# Side-chain variants of a nanobody against a cupin domain protein

The site on this cupin domain protein posed a problem of mixed charge. Lysines and an arginine lay among acidic residues, polar loops and scattered hydrophobic side chains, so a binder had to complement both signs of charge while covering groups otherwise exposed to water.

Target sequence: MIRKKSELQVEVKENLNGGIGKVKLENIIQNEELKGKGRLFKRVALPVGSSIGVHDHTTDFEVYYILKGKGKVFDNGEFVEVNEGDVVYTADGEKHSIENIGEEDLEFVALVLYM

Starting nanobody sequence: DVQLVESGGGLVQAGGSLRLSCAASGFTFSDYDMYWGRQAPGKGREWVSGIIYIRGITAYASSVKGRFTISRDNAKNTLYLQMNNLKPEDTALYYCARRDDDEWGDQKSYWGQGTQVTVSS

All structures and binding effects described here were predicted by computation, and none was measured. Each design was compared with the template, the best design up to that point. Residues are numbered sequentially along each chain, and all mutations were in the binder.

## R to G at position 55, Q to R at position 107

In CDR2, R55 lay near the like-charged target K37. In CDR3, Q107 touched target H55 and formed backbone-mediated hydrogen bonds with target N17 and D56. Together, the mutations greatly lowered predicted affinity. No reliable pose emerged, and neither mutation could be singled out.

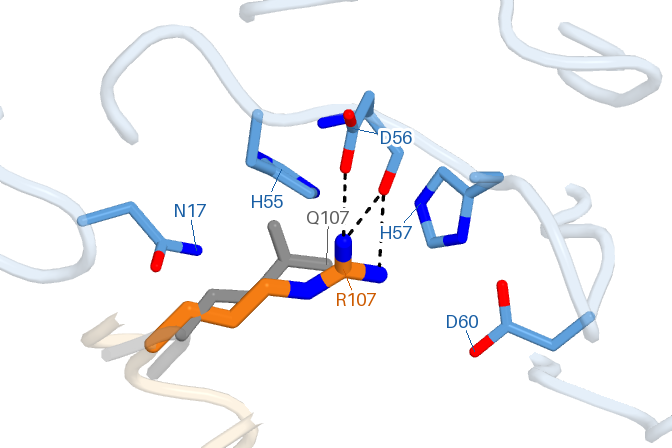
Q to R at position 107, with the old side chain gray, the new one orange, and target N17, H55 and D56 blue. Each close-up shows one of several predicted models, with close polar atoms joined by dashes; the text goes by what most predictions agree on, which may be fewer bonds.

## W to A at position 104

W104 in CDR3 rested against target E11, K13, L25 and K42. With alanine, the binder was predicted to bind more tightly, and this design became the template. A104 still touched target K13 and L25. Binder D102 gained a salt bridge to target K13, while binder D101 lost one to target R39. Removing the bulky ring may have let the loop settle more comfortably.

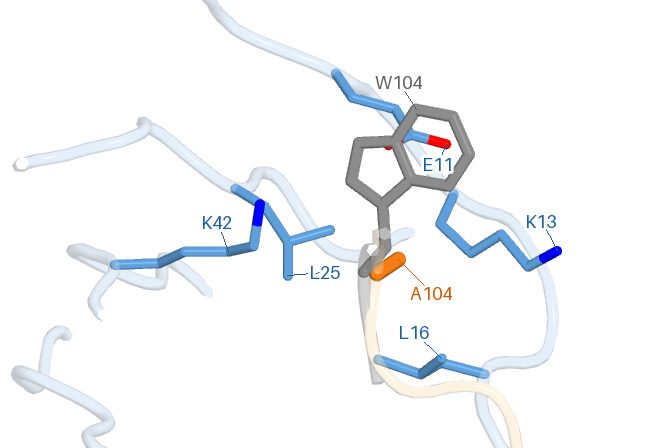
W to A at position 104, beside target E11, K13, L25 and K42.

## A to N at position 104, Q to Y at position 107

A104 contacted target K13 and L25, and Q107 engaged target N17, H55 and D56. With both mutations, predicted binding stayed about flat, and the template was retained. N104 added hydrogen bonds to target E11 and K42, while Y107 kept the same partners. The cost of stripping water from polar groups may have offset the new bonds.

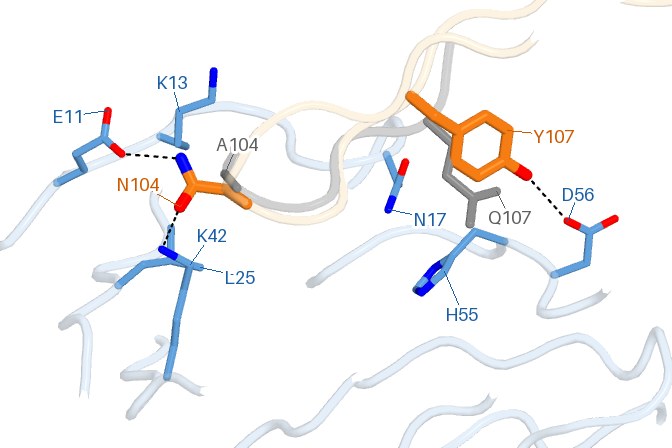
A to N at position 104 and Q to Y at position 107, with target E11, N17, K42 and D56.

## I to Y at position 52, I to Q at position 57

In CDR2, I52 lay against target T59 and Y114, and I57 grazed target M115. Under these mutations, modelled affinity moved downward. Y52 and Q57 hydrogen-bonded to the target backbone at G36 and M115, respectively, but binder R55 lost its bond to that glycine. The new polar contacts may have competed with an existing one.

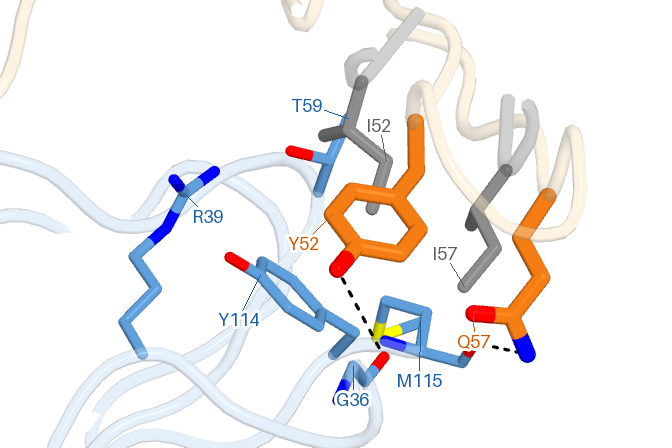
I to Y at position 52 and I to Q at position 57, with target G36, T59, Y114 and M115.

## E to T at position 103

E103 in CDR3 made a backbone hydrogen bond to target N31 and sat near the like-charged target E32. Threonine made the design a far poorer predicted binder, with no dependable pose. Charge did not explain this, although a branched side chain might have disturbed the loop's shape.

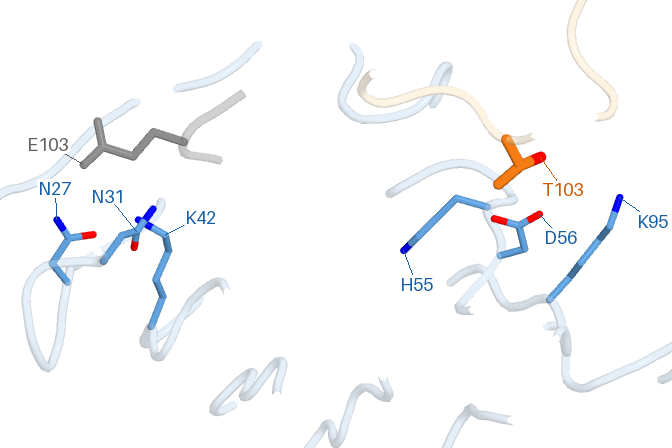
E to T at position 103, overlaid on the template's pose near target N31 and K42.

## D to N at position 33, A to G at position 104

D33 in CDR1 formed a salt bridge with target R39, and A104 touched target K13 and L25. The computed effect of the pair was unfavorable. N33 lost the bridge, G104 only brushed its neighbors, and binder D106 lost contact with target K13. Either the missing charge or a looser loop could have been responsible.

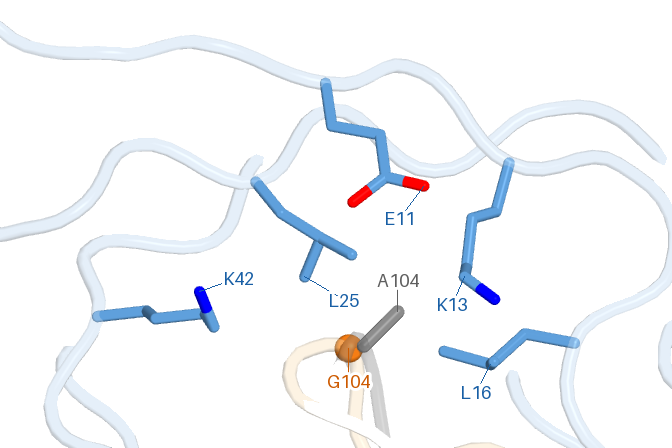
A to G at position 104, among target K13, L16, L25 and K42.

## A to L at position 104, G to Q at position 105

A104 sat against target K13 and L25, and the adjacent G105 bonded through its backbone to target N17. Predicted affinity was sharply lowered, and the binder could not be placed reliably. This stretch of CDR3 may have lacked room for larger side chains or needed glycine's flexibility.

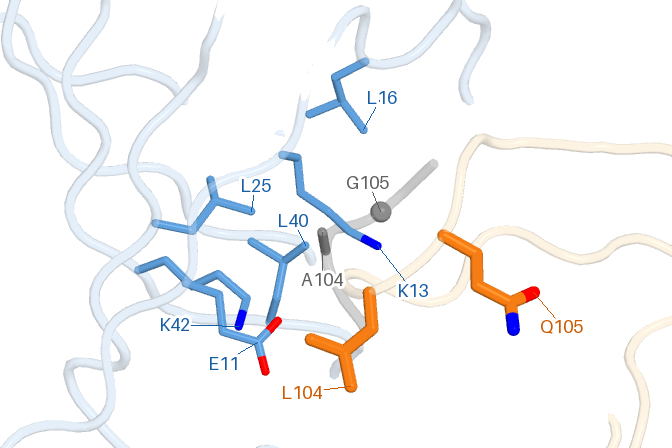
A to L at position 104 and G to Q at position 105, near target K13, L16 and L25.

## A to I at position 59, D to T at position 102

A59 in CDR2 contacted target T59 and M115, while D102 in CDR3 paired with target K13. Following these mutations, the design was expected to bind much less tightly. I59 kept alanine's partners, but T102 made no lasting contact. The lost salt bridge was a plausible cause, though its effect was not isolated.

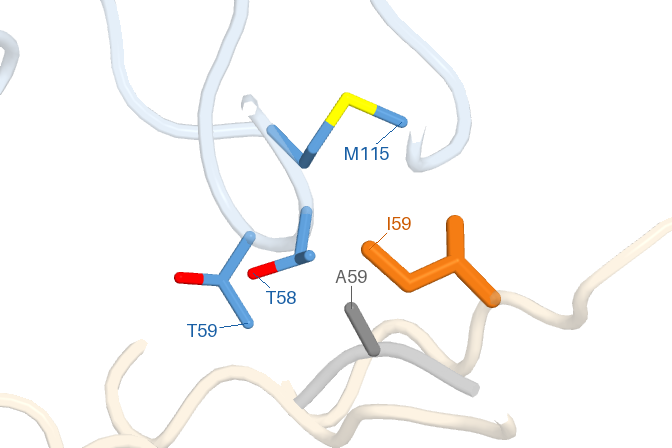
A to I at position 59, beside target T58, T59 and M115.

## I to M at position 57, A to F at position 104

I57 skimmed target M115, and A104 met target K13 and L25. When both were replaced, predicted binding went down. M57 settled against target M115, while F104 touched target E11 and L25 but no longer K13. The result was consistent with a penalty for bulk at position 104, although M57 may have contributed.

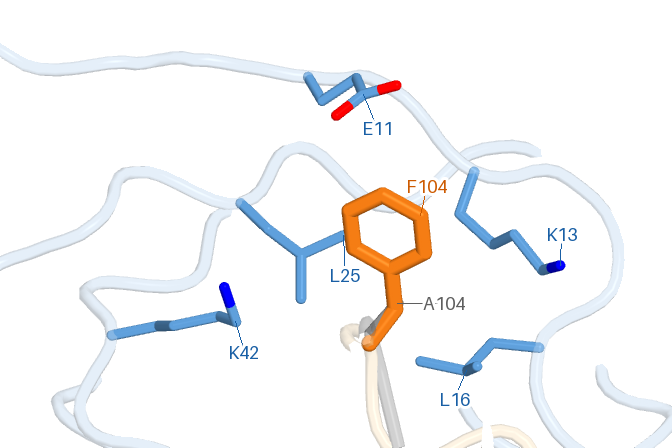
A to F at position 104, with target E11, K13 and L25.

## I to A at position 52, Q to T at position 107

I52 contacted target T59 and Y114, and Q107 reached target N17, H55 and D56. Modelled affinity moved upward, and both mutations entered the template. A52 only grazed target T59, while T107 kept the backbone bond to target N17 and added another hydrogen bond to it. Binder D101 also regained its bridge to target R39. The smaller side chains may have improved the polar fit, but their contributions could not be separated.

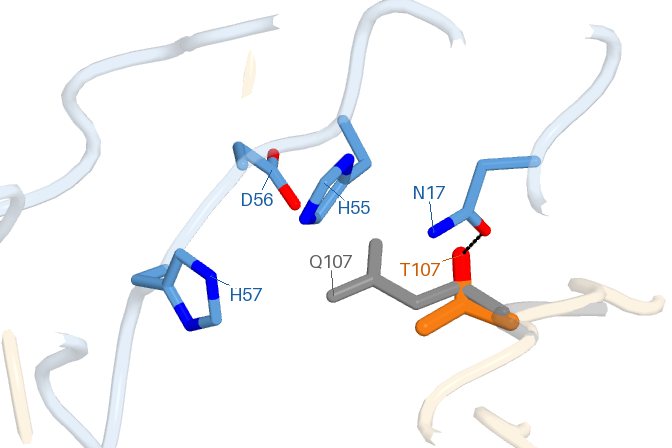
Q to T at position 107, near target N17, H55 and D56.

## Y to W at position 53

Y53 in CDR2 made only marginal contact with target Y114. Tryptophan gave a roughly equivalent predicted binder and was not carried forward. W53 hydrogen-bonded to target Y114, a contact that apparently brought little net benefit.

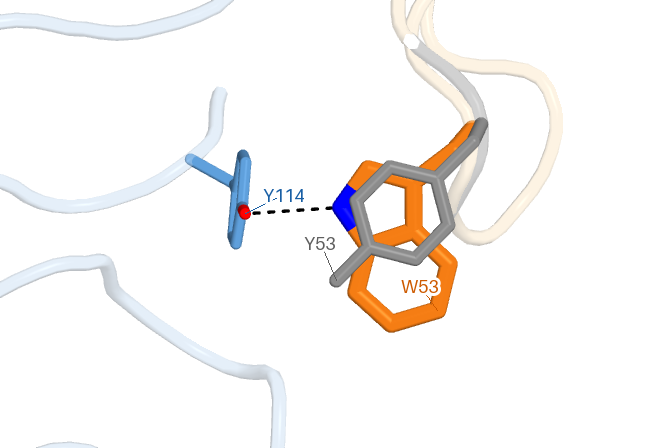
Y to W at position 53, beside target Y114.

## G to K at position 50, I to V at position 54

In CDR2, G50 lightly touched target T59, and I54 rested on target G36 and Y114. The predicted effect was strongly unfavorable, and no trustworthy pose was obtained. Lysine may have crowded the interface, although reduced packing by valine could also have mattered.

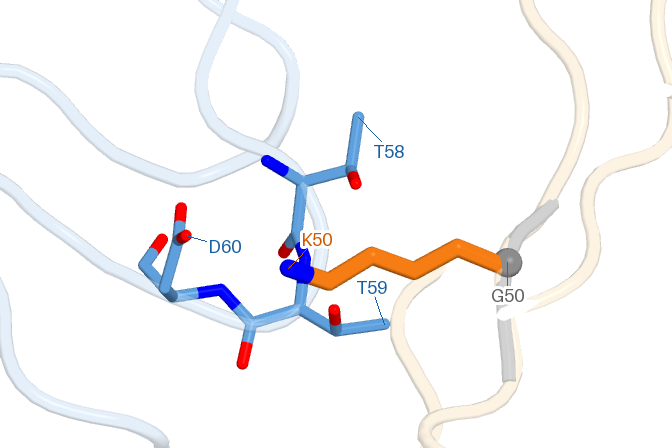
G to K at position 50, overlaid on the template's pose near target T58, T59 and D60.

## A to M at position 104

A104 lay against target K13 and L25. Methionine alone lowered predicted affinity, although it kept both contacts and also reached target E11. As with tryptophan, a larger side chain touched more of the target yet fared worse than alanine, suggesting that the loop fitted better with a small one.

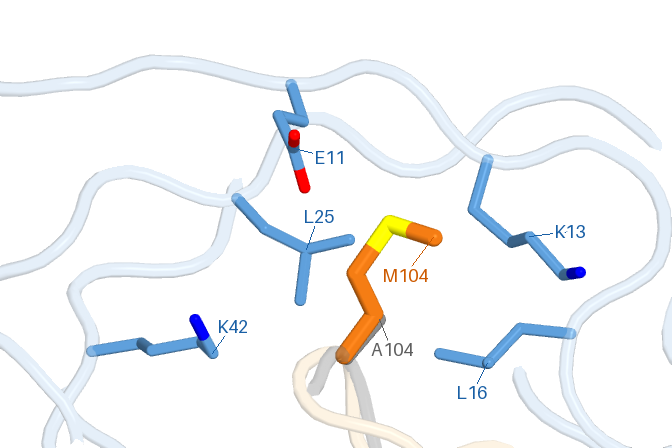
A to M at position 104, among target E11, K13 and L25.

## Y to V at position 53, D to E at position 101

Y53 brushed target Y114, while D101 in CDR3 leaned on target R39 and formed a salt bridge with it. The design was predicted to bind more tightly and became the template. V53 had no persistent contact, and E101 kept the bridge despite lying near the acidic target D60. Glutamate's longer reach may have improved the pairing, but the contacts did not establish which mutation helped.

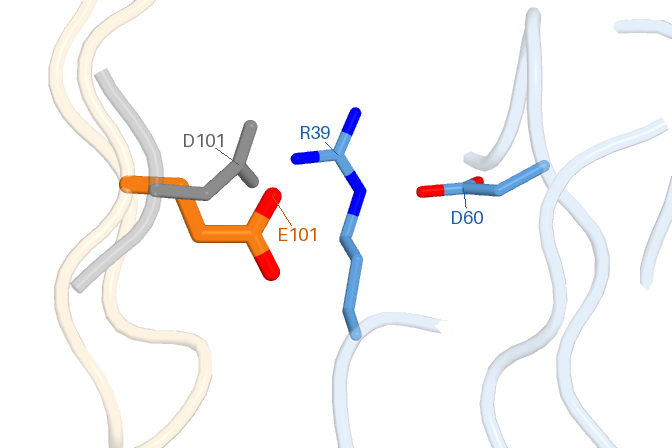
D to E at position 101, with target R39 and D60.

## R to Y at position 99, D to A at position 106

In CDR3, R99 formed a salt bridge with target D56. Binder D106 bridged to target K13, touched target L16 and bonded to the backbone of target N17. With both mutations, computed binding fell steeply, leaving no reliable pose. Removing both charge pairs probably deprived the loop of anchorage.

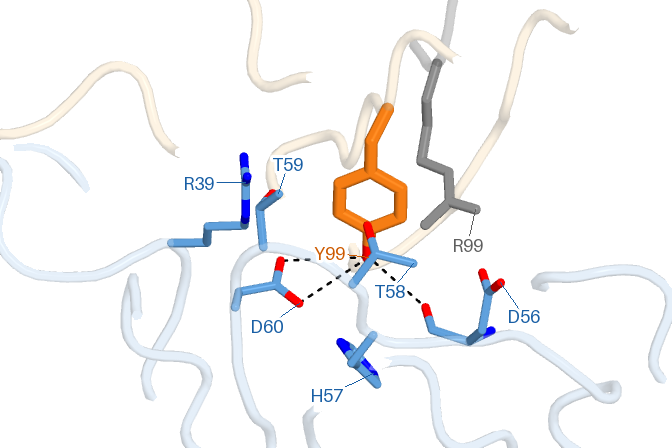
R to Y at position 99, near target R39, D56 and D60.

## A to W at position 59, D to I at position 106

A59 touched target T59 and M115, and D106 engaged target K13, L16 and N17. Predicted affinity moved downward. W59 spread onto target T58, D92 and G93, but I106 retained only target L16, and binder D33 lost its bridge to target R39. The added packing apparently did not repay the lost polar contacts.

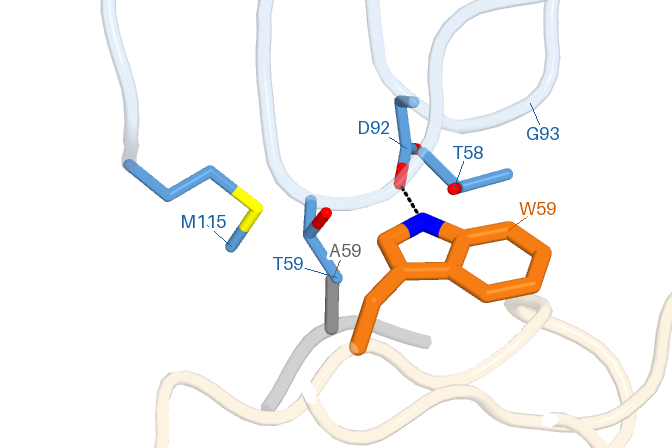
A to W at position 59, with target T58, T59, D92, G93 and M115.

## G to S at position 50, D to W at position 106

G50 grazed target T59, while D106 held target K13, L16 and N17. The pair made the design a much poorer predicted binder. S50 hydrogen-bonded to target T58, and W106 lay against target N17 and H55. Target K13 lost its salt bridges to binder positions 102 and 106, which probably outweighed the new contacts.

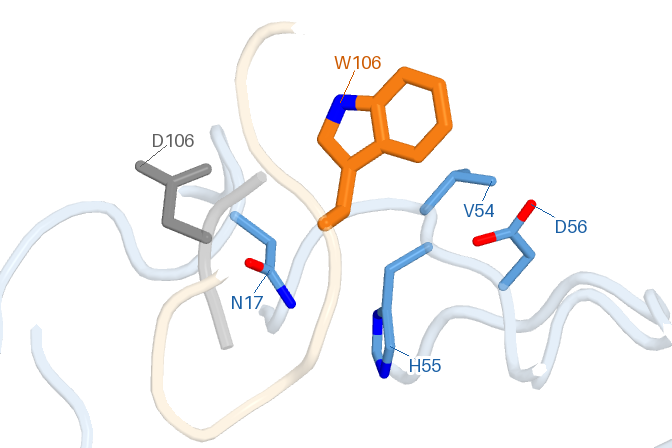
D to W at position 106, with the template overlaid on the new pose near target N17, H55 and D56.

## R to G at position 55

In this template, R55 hydrogen-bonded to the target backbone at G36 and M115, close to target K37. The computed effect of glycine alone was strongly unfavorable. G55 made no stable contact, suggesting that arginine's hydrogen bonds had been worth more than any repulsion from the lysine.

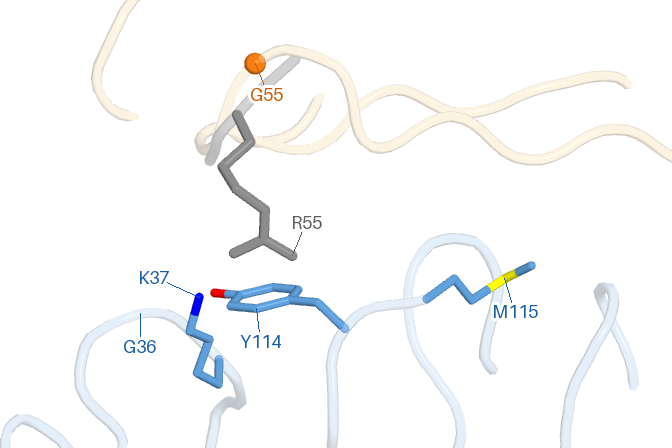
R to G at position 55, near target G36, K37 and M115.

## The final design and the target's preferences

The best design carried I to A at position 52, Y to V at position 53, D to E at position 101, W to A at position 104 and Q to T at position 107. It was predicted to bind far better than the start, with a confidently modelled interface.

Final sequence: DVQLVESGGGLVQAGGSLRLSCAASGFTFSDYDMYWGRQAPGKGREWVSGIAVIRGITAYASSVKGRFTISRDNAKNTLYLQMNNLKPEDTALYYCARRDEDEAGDTKSYWGQGTQVTVSS

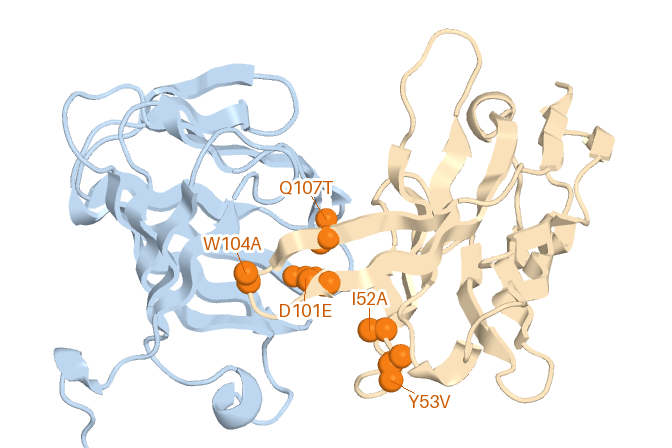
The final complex, with the target pale blue, the binder pale orange and side chains that differ from the start as orange spheres.

The predictions favored a binder that matched the site's charges: acidic residues at positions 33 and 101 for target R39, acids at 102 and 106 for target K13, and arginine at 99 for target D56. Binder G105 and T107 supplied hydrogen bonds to target N17. In CDR2, the favored arrangement combined arginine at 55, bonded to the target backbone, with small residues at 50, 52 and 59 near target T59 and isoleucines at 54 and 57 against target Y114.

Single mutations gave the clearest support for keeping binder R55, E103 and A104, whereas the other preferences rested on paired mutations and modelled contacts. The predictions argued against bulk at position 104, against trading salt bridges for hydrophobic packing, and against removing a charged residue merely because a like charge lay nearby.